# Mutating a minibinder against the molybdopterin synthase catalytic subunit

The target is the molybdopterin synthase catalytic subunit: MSVELVNGPFDPWARLARAQANLTSQTQCGACAVFVGSMRDFNEGDAVNDMTLEHYPGMTERALSRIVAEAEERWPLGEALIAHRVGPITPGESIVLTAVWSAHREAAFAACRYLIEELKHRAPFWKKETLTAGGTRWVTRNTPAGDGTDQSAGASS

The starting binder is: SKEKEKALKDADKHRKVFLELAEEELEIIKKQKESGKEKEEKIKKLARFVKGATRATLAFRRRN

Predicted starting complex, target first:
């Protein structure tokens, strides 16, 4: 069972394959649900050069571990995984992987959705965007999963 | 609009979670065996981090 913060580029597909190869309950898990979130090259209609995800070490891991533990309490899971990038990120790069293994698909889908939605609301990240036109902006309460409900051009400075 | 109201409620919920996590982290820092100066530096870094999340950082800092 794993929560991982990644400070540099990561390959979510290789990470997923490694997690599956290491399952101790593989013959009992008929389902795997996966979400991968990537950085877009635009936000709020502006072209974005890159962004930096700021976090507070220790606090971040504790928050993500609670979300995983909650999913494990609510559904009968074999394994659950969050791998999340922090620091500087450029467009097209992967930001987050969530994966859930369970005996049946209902629990897998429900728990994977729970991980994604709780990350959006509870992961303590801040995003600093560097715009292609120049300048920087802080974006409040945004998760990298791209449910763009809270974008603001005037969040900083 | 109902979209704006939902966004404000979501932002408020996220800010409350942020503040709860920050309060927990503050208690962890206070219990560490480090010097008072090292604890102050960690608290300032934590407060600066939280300030970007919510405008309530001033209330958090006043307790320290």
């Amino acid at each position: 069972m794993s929560v991982e913060l990644v400070n540099g580029p990561f390959d979510p597909w290789a990470r997923l394959a490694r997690a599956q190869a290491n399952l101790t309950s593989q013959t009992q898990c008929g389902a795997c649900a996966v979400f991968v979130g990537s950085m877009r090259d635009f936000n709020e209609g502006d072209a974005v050069n890159d962004m930096t995800l700021e976090h507070y070490p220790g606090m971040t891991e504790r928050a993500l571990s609670r979300i995983v533990a909650e999913a494990e309490e609510r559904w009968p899971l074999g394994e659950a995984l969050i791998a999340h990038r922090v620091g500087p990120i450029t467009p097209g790069e992967s930001i987050v992987l969530t994966a859930v293994w369970s005996a049946h698909r209902e629990a897998a889908f429900a728990a994977c959705r729970y991980l994604i939605e709780e990350l959006k609301h509870r992961a303590p990240f801040w995003k600093k965007e560097t715009l292609t036109a120049g300048g920087t902006r802080w974006v409040t309460r945004n998760t990298p999963a791209g449910d763009g409900t809270d974008q603001s051009a005037g969040a900083s400075s | 609009s109902k979209e704006k109201e939902k966004a404000l409620k979501d932002a408020d919920k996220h800010r409350k979670v942020f503040l709860e996590l920050a309060e927990e982290e503050l208690e962890i820092i206070k219990k560490q065996k480090e010097s008072g100066k090292e604890k102050e530096e960690k608290i300032k870094k934590l407060a600066r981090f939280v300030k970007g999340a919510t405008r309530a950082t001033l209330a958090f800092r006043r307790r320290n």

Every structure and every effect on binding described here comes from computational prediction, not from a laboratory measurement.

Mutant 1. Q: Is A22F predicted to compromise recognition of the target? A: Yes, modelled recognition suffers. A22, on the binder's first helix, only grazes the target's M59, and the much larger phenylalanine does no more. Meanwhile, the binder's F18 loses its packing against M59, so the ring may disturb its neighbours without adding anything itself. The starting design remains the running best.

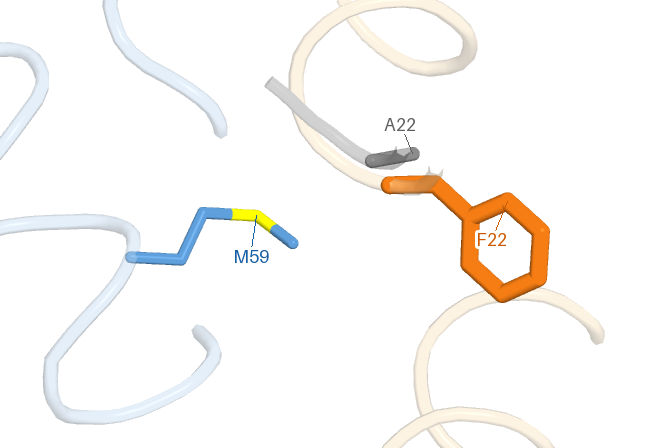
A22F beside the target's M59, with the old side chain in gray, the new one in orange and the target in blue. Throughout, dashed lines are the polar contacts of just the one model drawn; the discussion ignores those that don't recur across predictions.

Mutant 2. Q: Would K13Y with E40A hurt the binder's predicted grip on the target? A: No, the pair is expected to improve it. K13 on the first helix has no steady contact, whereas tyrosine rests against the target's H121 and R122, whose flat side-chain groups suit an aromatic ring. Position 40 on the second helix has no lasting contact either way. The tyrosine is the likelier cause, but neither mutation is tested alone. Both enter the running best.

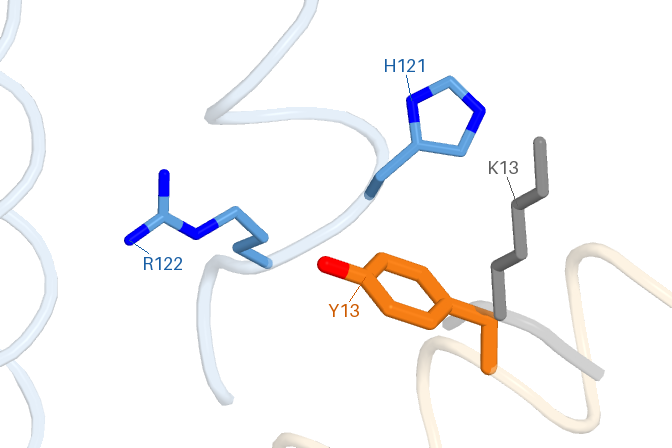
K13Y with the target's H121 and R122.

Mutant 3. Q: Is the I29M mutant predicted to be a stronger binder? A: No, it is computed to be weaker. Both isoleucine and methionine at this first-helix position merely brush the target's Y56. Elsewhere, the binder's Y13 and F18 stop packing against the target's R122 and M59 respectively, and its L21 loses a backbone hydrogen bond to the target's R62. The flexible methionine may change how the helix sits, and I29 stays.

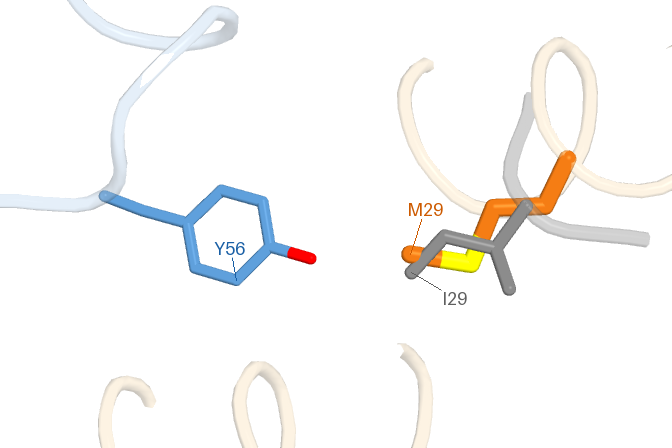
I29M with the target's Y56.

Mutant 4. Q: Does R55K push the predicted affinity up or down? A: Neither direction, the prediction suggests. R55 on the second helix lies against the target's W138, while lysine, lacking arginine's flat end, finds no steady partner. The binder's R63 also parts from the target's R137, which removes some packing but separates two positive charges. These effects may offset each other, and the mutation is not kept.

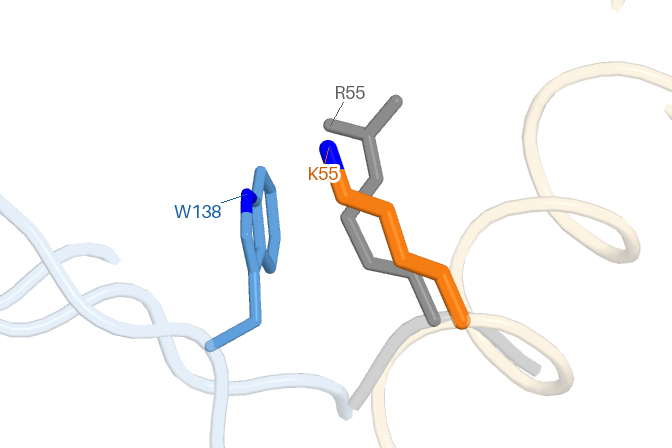
R55K with the target's W138.

Mutant 5. Q: Would the binder be expected to bind better or worse after E24Q and K42Y? A: Far worse, by prediction. E24 on the first helix forms salt bridges with the target's R62 and R66, and K42 on the second has a backbone hydrogen bond with the target's Y56. The mutant cannot be placed reliably on the target, so its contacts are unknown. Losing a negative charge beside those arginines is a plausible cause, but the bulky tyrosine could also be responsible. Both mutations are dropped.

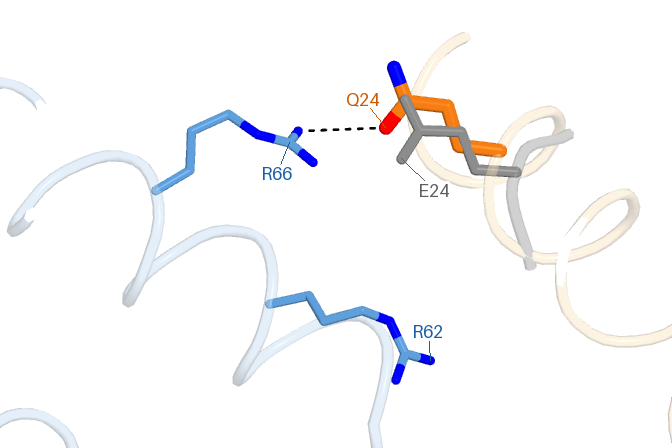
E24Q with the target's R62 and R66.

Mutant 6. Q: Do V17Q and R55Y bring about stronger modelled binding than that of the running best? A: No, modelled binding weakens sharply. V17 on the first helix packs against the target's R122, which the polar glutamine only skims, and Y55 fails to keep arginine's contact with the target's W138. The binder's D10 and A56 also lose their hold on the target's H121 and W138 respectively. Lysine was tolerated at position 55, which casts some suspicion on V17Q, but tyrosine could do its own harm. Neither is kept.

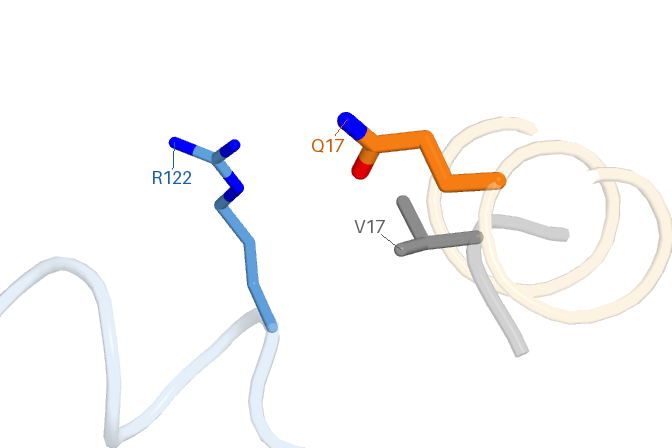
V17Q with the target's R122.

Mutant 7. Q: Is F18I predicted to compromise recognition of the target? A: No, predicted recognition improves greatly. F18 on the first helix touches the target's M59, P124 and W126. Isoleucine keeps only P124, and the binder's H14 also stops packing against the target's H121. The contacts alone do not explain the gain, though a smaller hydrophobic side chain may let the helix settle more comfortably. F18I joins the running best.

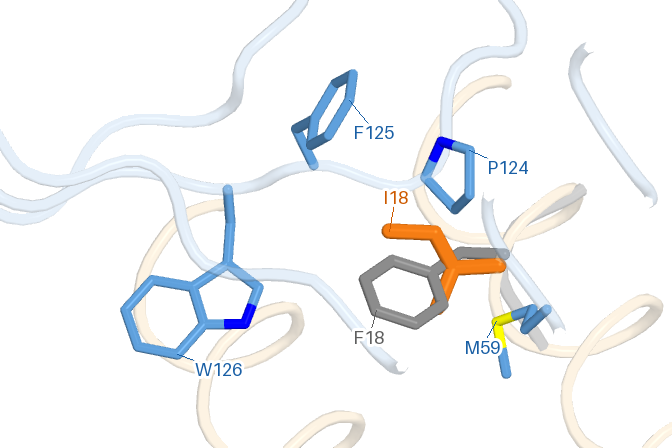
F18I with the target's M59, P124, F125 and W126.

Mutant 8. Q: Would E34I hurt the binder's modelled grip on the target? A: No, binding is predicted to hold steady. Position 34 lies in the loop between the binder's helices, where neither residue engages the target. Elsewhere, the binder's H14 gains a hydrogen bond to the backbone of the target's F125, and the binder's A56 meets the target's W126. These additions bring no clear benefit, so E34 stays.

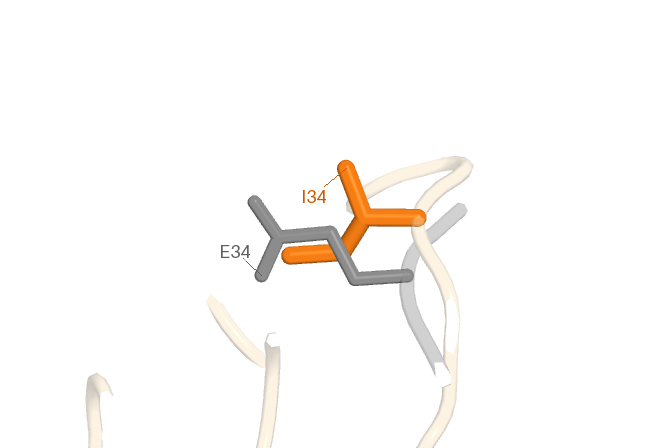
E34I, with no target residue near enough to draw.

Mutant 9. Q: Is the L21I mutant expected to be a stronger binder? A: No, it is predicted to be much weaker. L21 on the first helix nestles against the target's M59, A63 and P124 and has a backbone hydrogen bond with its R62. Isoleucine keeps the packing partners but loses that bond. The binder's L46 gains contact with M59, while its R63 loses a salt bridge to the target's E44 and a hydrogen bond to the target's W138 backbone. Isoleucine branches closer to the backbone than leucine does, which may shift the whole binder. L21 stays.

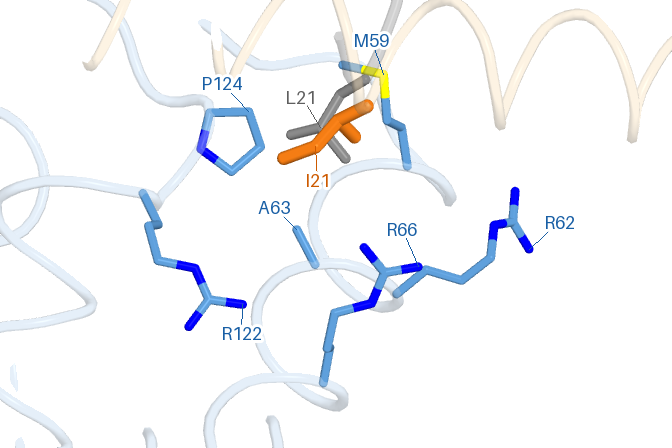
L21I with the target's M59, R62, A63, R66, R122 and P124.

Mutant 10. Q: Does R15H move the computed affinity up or down? A: Up, according to the prediction. Neither arginine nor histidine at this first-helix position makes steady contact with the target, although the binder's A56 now packs against the target's W126. That same contact appeared with E34I without any benefit, so it is not a sufficient explanation, and the effect is presumably indirect. R15H is carried into the running best.

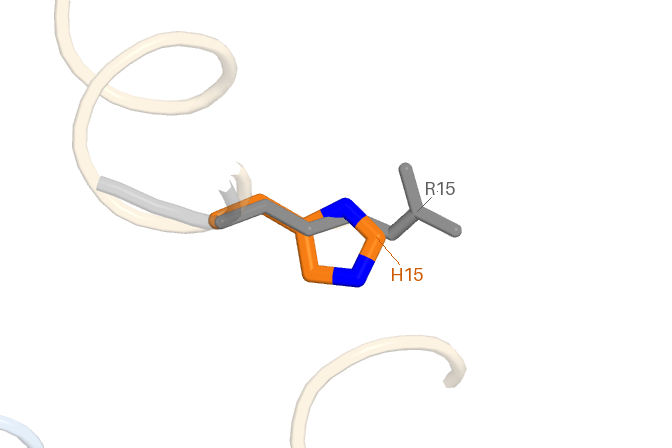
R15H, with no target residue near enough to draw.

Mutant 11. Q: Would predicted binding be better or worse after T57Y? A: Neither, it is expected to be similar. Threonine on the second helix hardly reaches the target's T140, and tyrosine does no better despite its size. The binder's H14 picks up packing against the target's H121 and R122, to no evident advantage. The running best is unchanged.

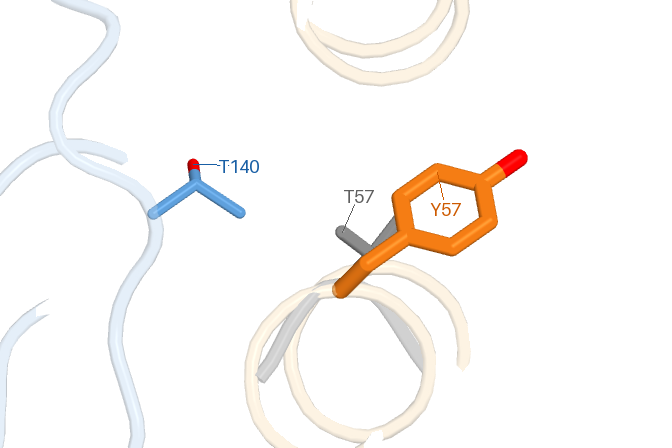
T57Y with the target's T140.

Mutant 12. Q: Do E3N and G52F give stronger predicted binding than that of the running best? A: No, computed binding weakens. Position 3 on the first helix has no stable contact before or after. On the second helix, F52 packs against the target's W126, which glycine only grazed. However, the binder's F49, while gaining the target's P124, loses contact with the target's E54 and its backbone hydrogen bond with W126. The binder's R55 also leaves the target's W138. The new ring may crowd an existing fit, though its effect cannot be separated from that of E3N. Both are discarded.

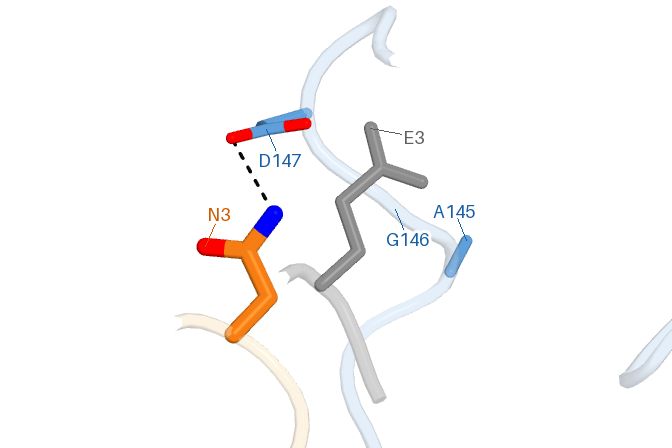
E3N with the target's A145, G146 and D147.

Mutant 13. Q: Does F49W compromise modelled recognition of the target? A: Yes, recognition is predicted to decline. F49 on the second helix sits among the target's E54, H55, Y56, M59 and W126, with a backbone hydrogen bond to W126. Tryptophan retains all of this and adds the target's P124, so lost contacts cannot account for the result. The larger ring may fit with more strain, and F49 stays.

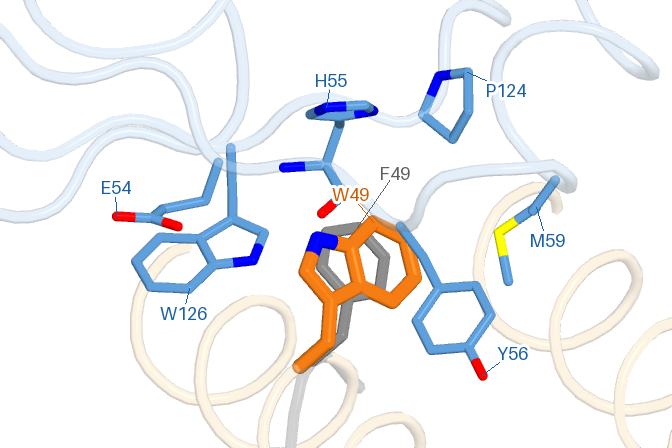
F49W with the target's E54, H55, Y56, M59, P124 and W126.

Mutant 14. Q: Would R63L loosen the binder's predicted grip? A: No, modelled binding holds steady. R63, at the end of the second helix, forms a salt bridge with the target's E44 and a hydrogen bond to the backbone of its W138, but also lies against its positively charged R137. Leucine gives up all of these. The binder's A56 loses the target's W138, while the binder's F60 gains the target's P144. Reduced repulsion and new packing may balance the losses. The mutation is not kept.

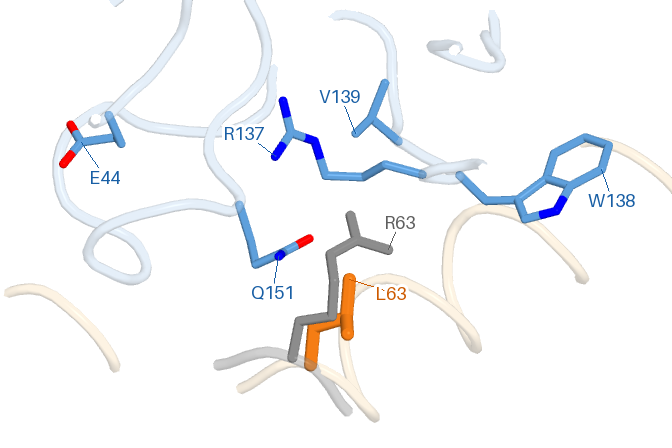
R63L with the target's E44, R137, W138, V139 and Q151.

Mutant 15. Q: Is the mutant carrying E23R and E25Q predicted to be a stronger binder? A: No, it is expected to bind about as well. Both positions are on the first helix, and position 23 has no steady contact either way. E25 packs against the target's Y56 and M59 and forms a salt bridge with its R62. The similarly shaped glutamine preserves the packing and hydrogen bonds to R62 instead, which may be an adequate substitute. Neither mutation is adopted.

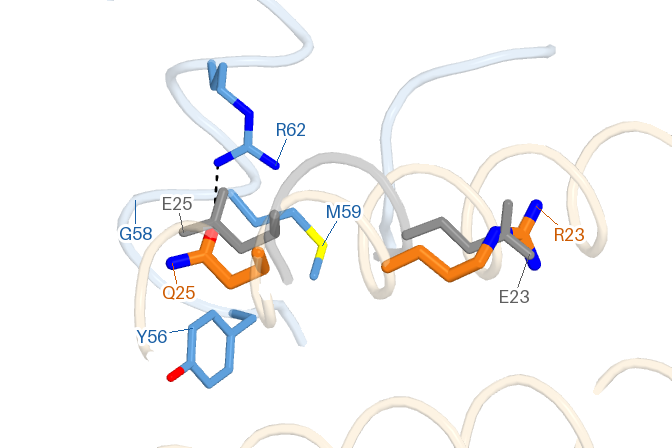
E25Q and E23R with the target's Y56, G58, M59 and R62.

Mutant 16. Q: Does A59S push the modelled affinity up or down? A: Neither way, as far as the prediction shows. A59 on the second helix makes only glancing contact with the target's W138, and so does serine. The added hydroxyl appears to find no partner on the target, and A59 stays.

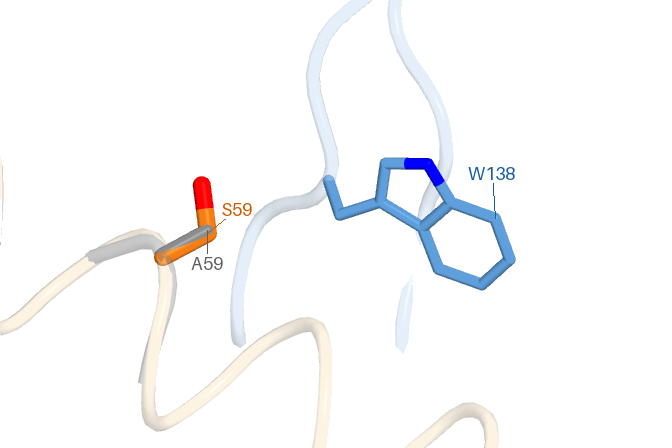
A59S with the target's W138.

Mutant 17. Q: Would the binder be expected to bind better or worse after E23R alone? A: Neither, predicted binding is similar. This first-helix position has no lasting contact as glutamate or arginine, which probably explains why reversing its charge matters little. The result also suggests that E23R was not masking a cost of E25Q in mutant 15. The mutation is not kept.

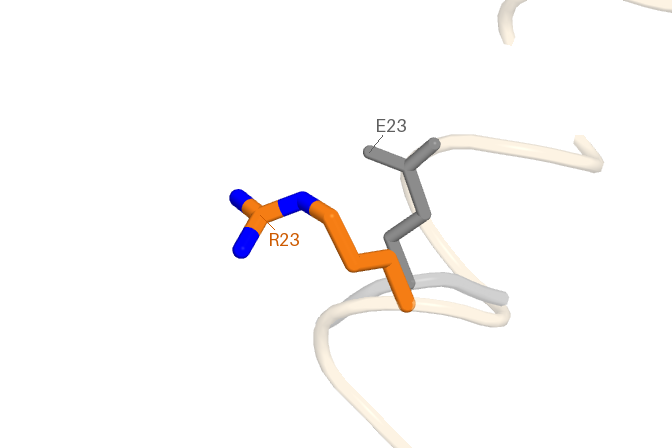
E23R, with no target residue near enough to draw.

The best design overall is mutant 10, which carries K13Y, R15H, F18I and E40A. It is predicted to bind far better than the start, and its interface is modelled with confidence.

Its sequence is: SKEKEKALKDADYHHKVILELAEEELEIIKKQKESGKEKAEKIKKLARFVKGATRATLAFRRRN

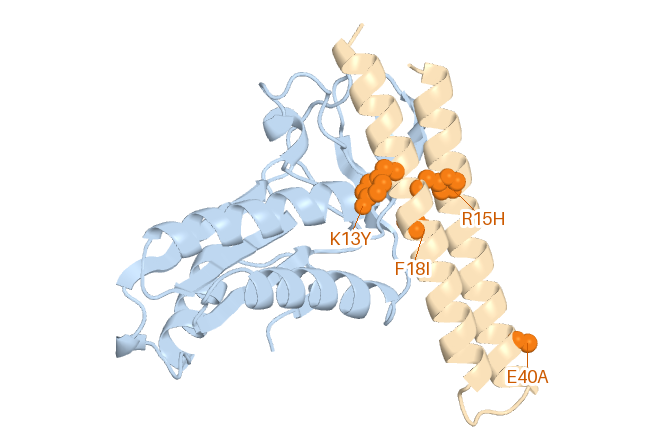
The whole final complex, with the target in pale blue, the binder in pale orange and the side chains that differ from the start as orange spheres.

So what does this target want from a binder? The predictions favor a closely fitted hydrophobic centre. On the binder, that means leucine at 21 against the target's M59, A63 and P124, isoleucine rather than phenylalanine at 18 against P124, and phenylalanine at 49 against the target's Y56, M59 and W126. Shape appears to matter more than touching extra residues.

Around that centre, the predictions favor keeping the binder's acidic E24 near the target's R66, its V17 against the target's R122 and its K42 by the target's Y56, with tyrosine at 13 against the target's H121. The evidence for each of these comes from paired mutations. Binder position 25 accepts glutamate or glutamine beside the target's R62. Away from direct contact, histidine is preferred to arginine at binder position 15, for unclear reasons.

The binder's edge near the target's W138 is more forgiving, tolerating R55K, A59S and R63L individually. The predictions advise against isoleucine at binder position 21, tryptophan at 49, phenylalanine at 22 and methionine at 29, and, less certainly, against a bulky ring in place of the binder's G52 beside the target's W126.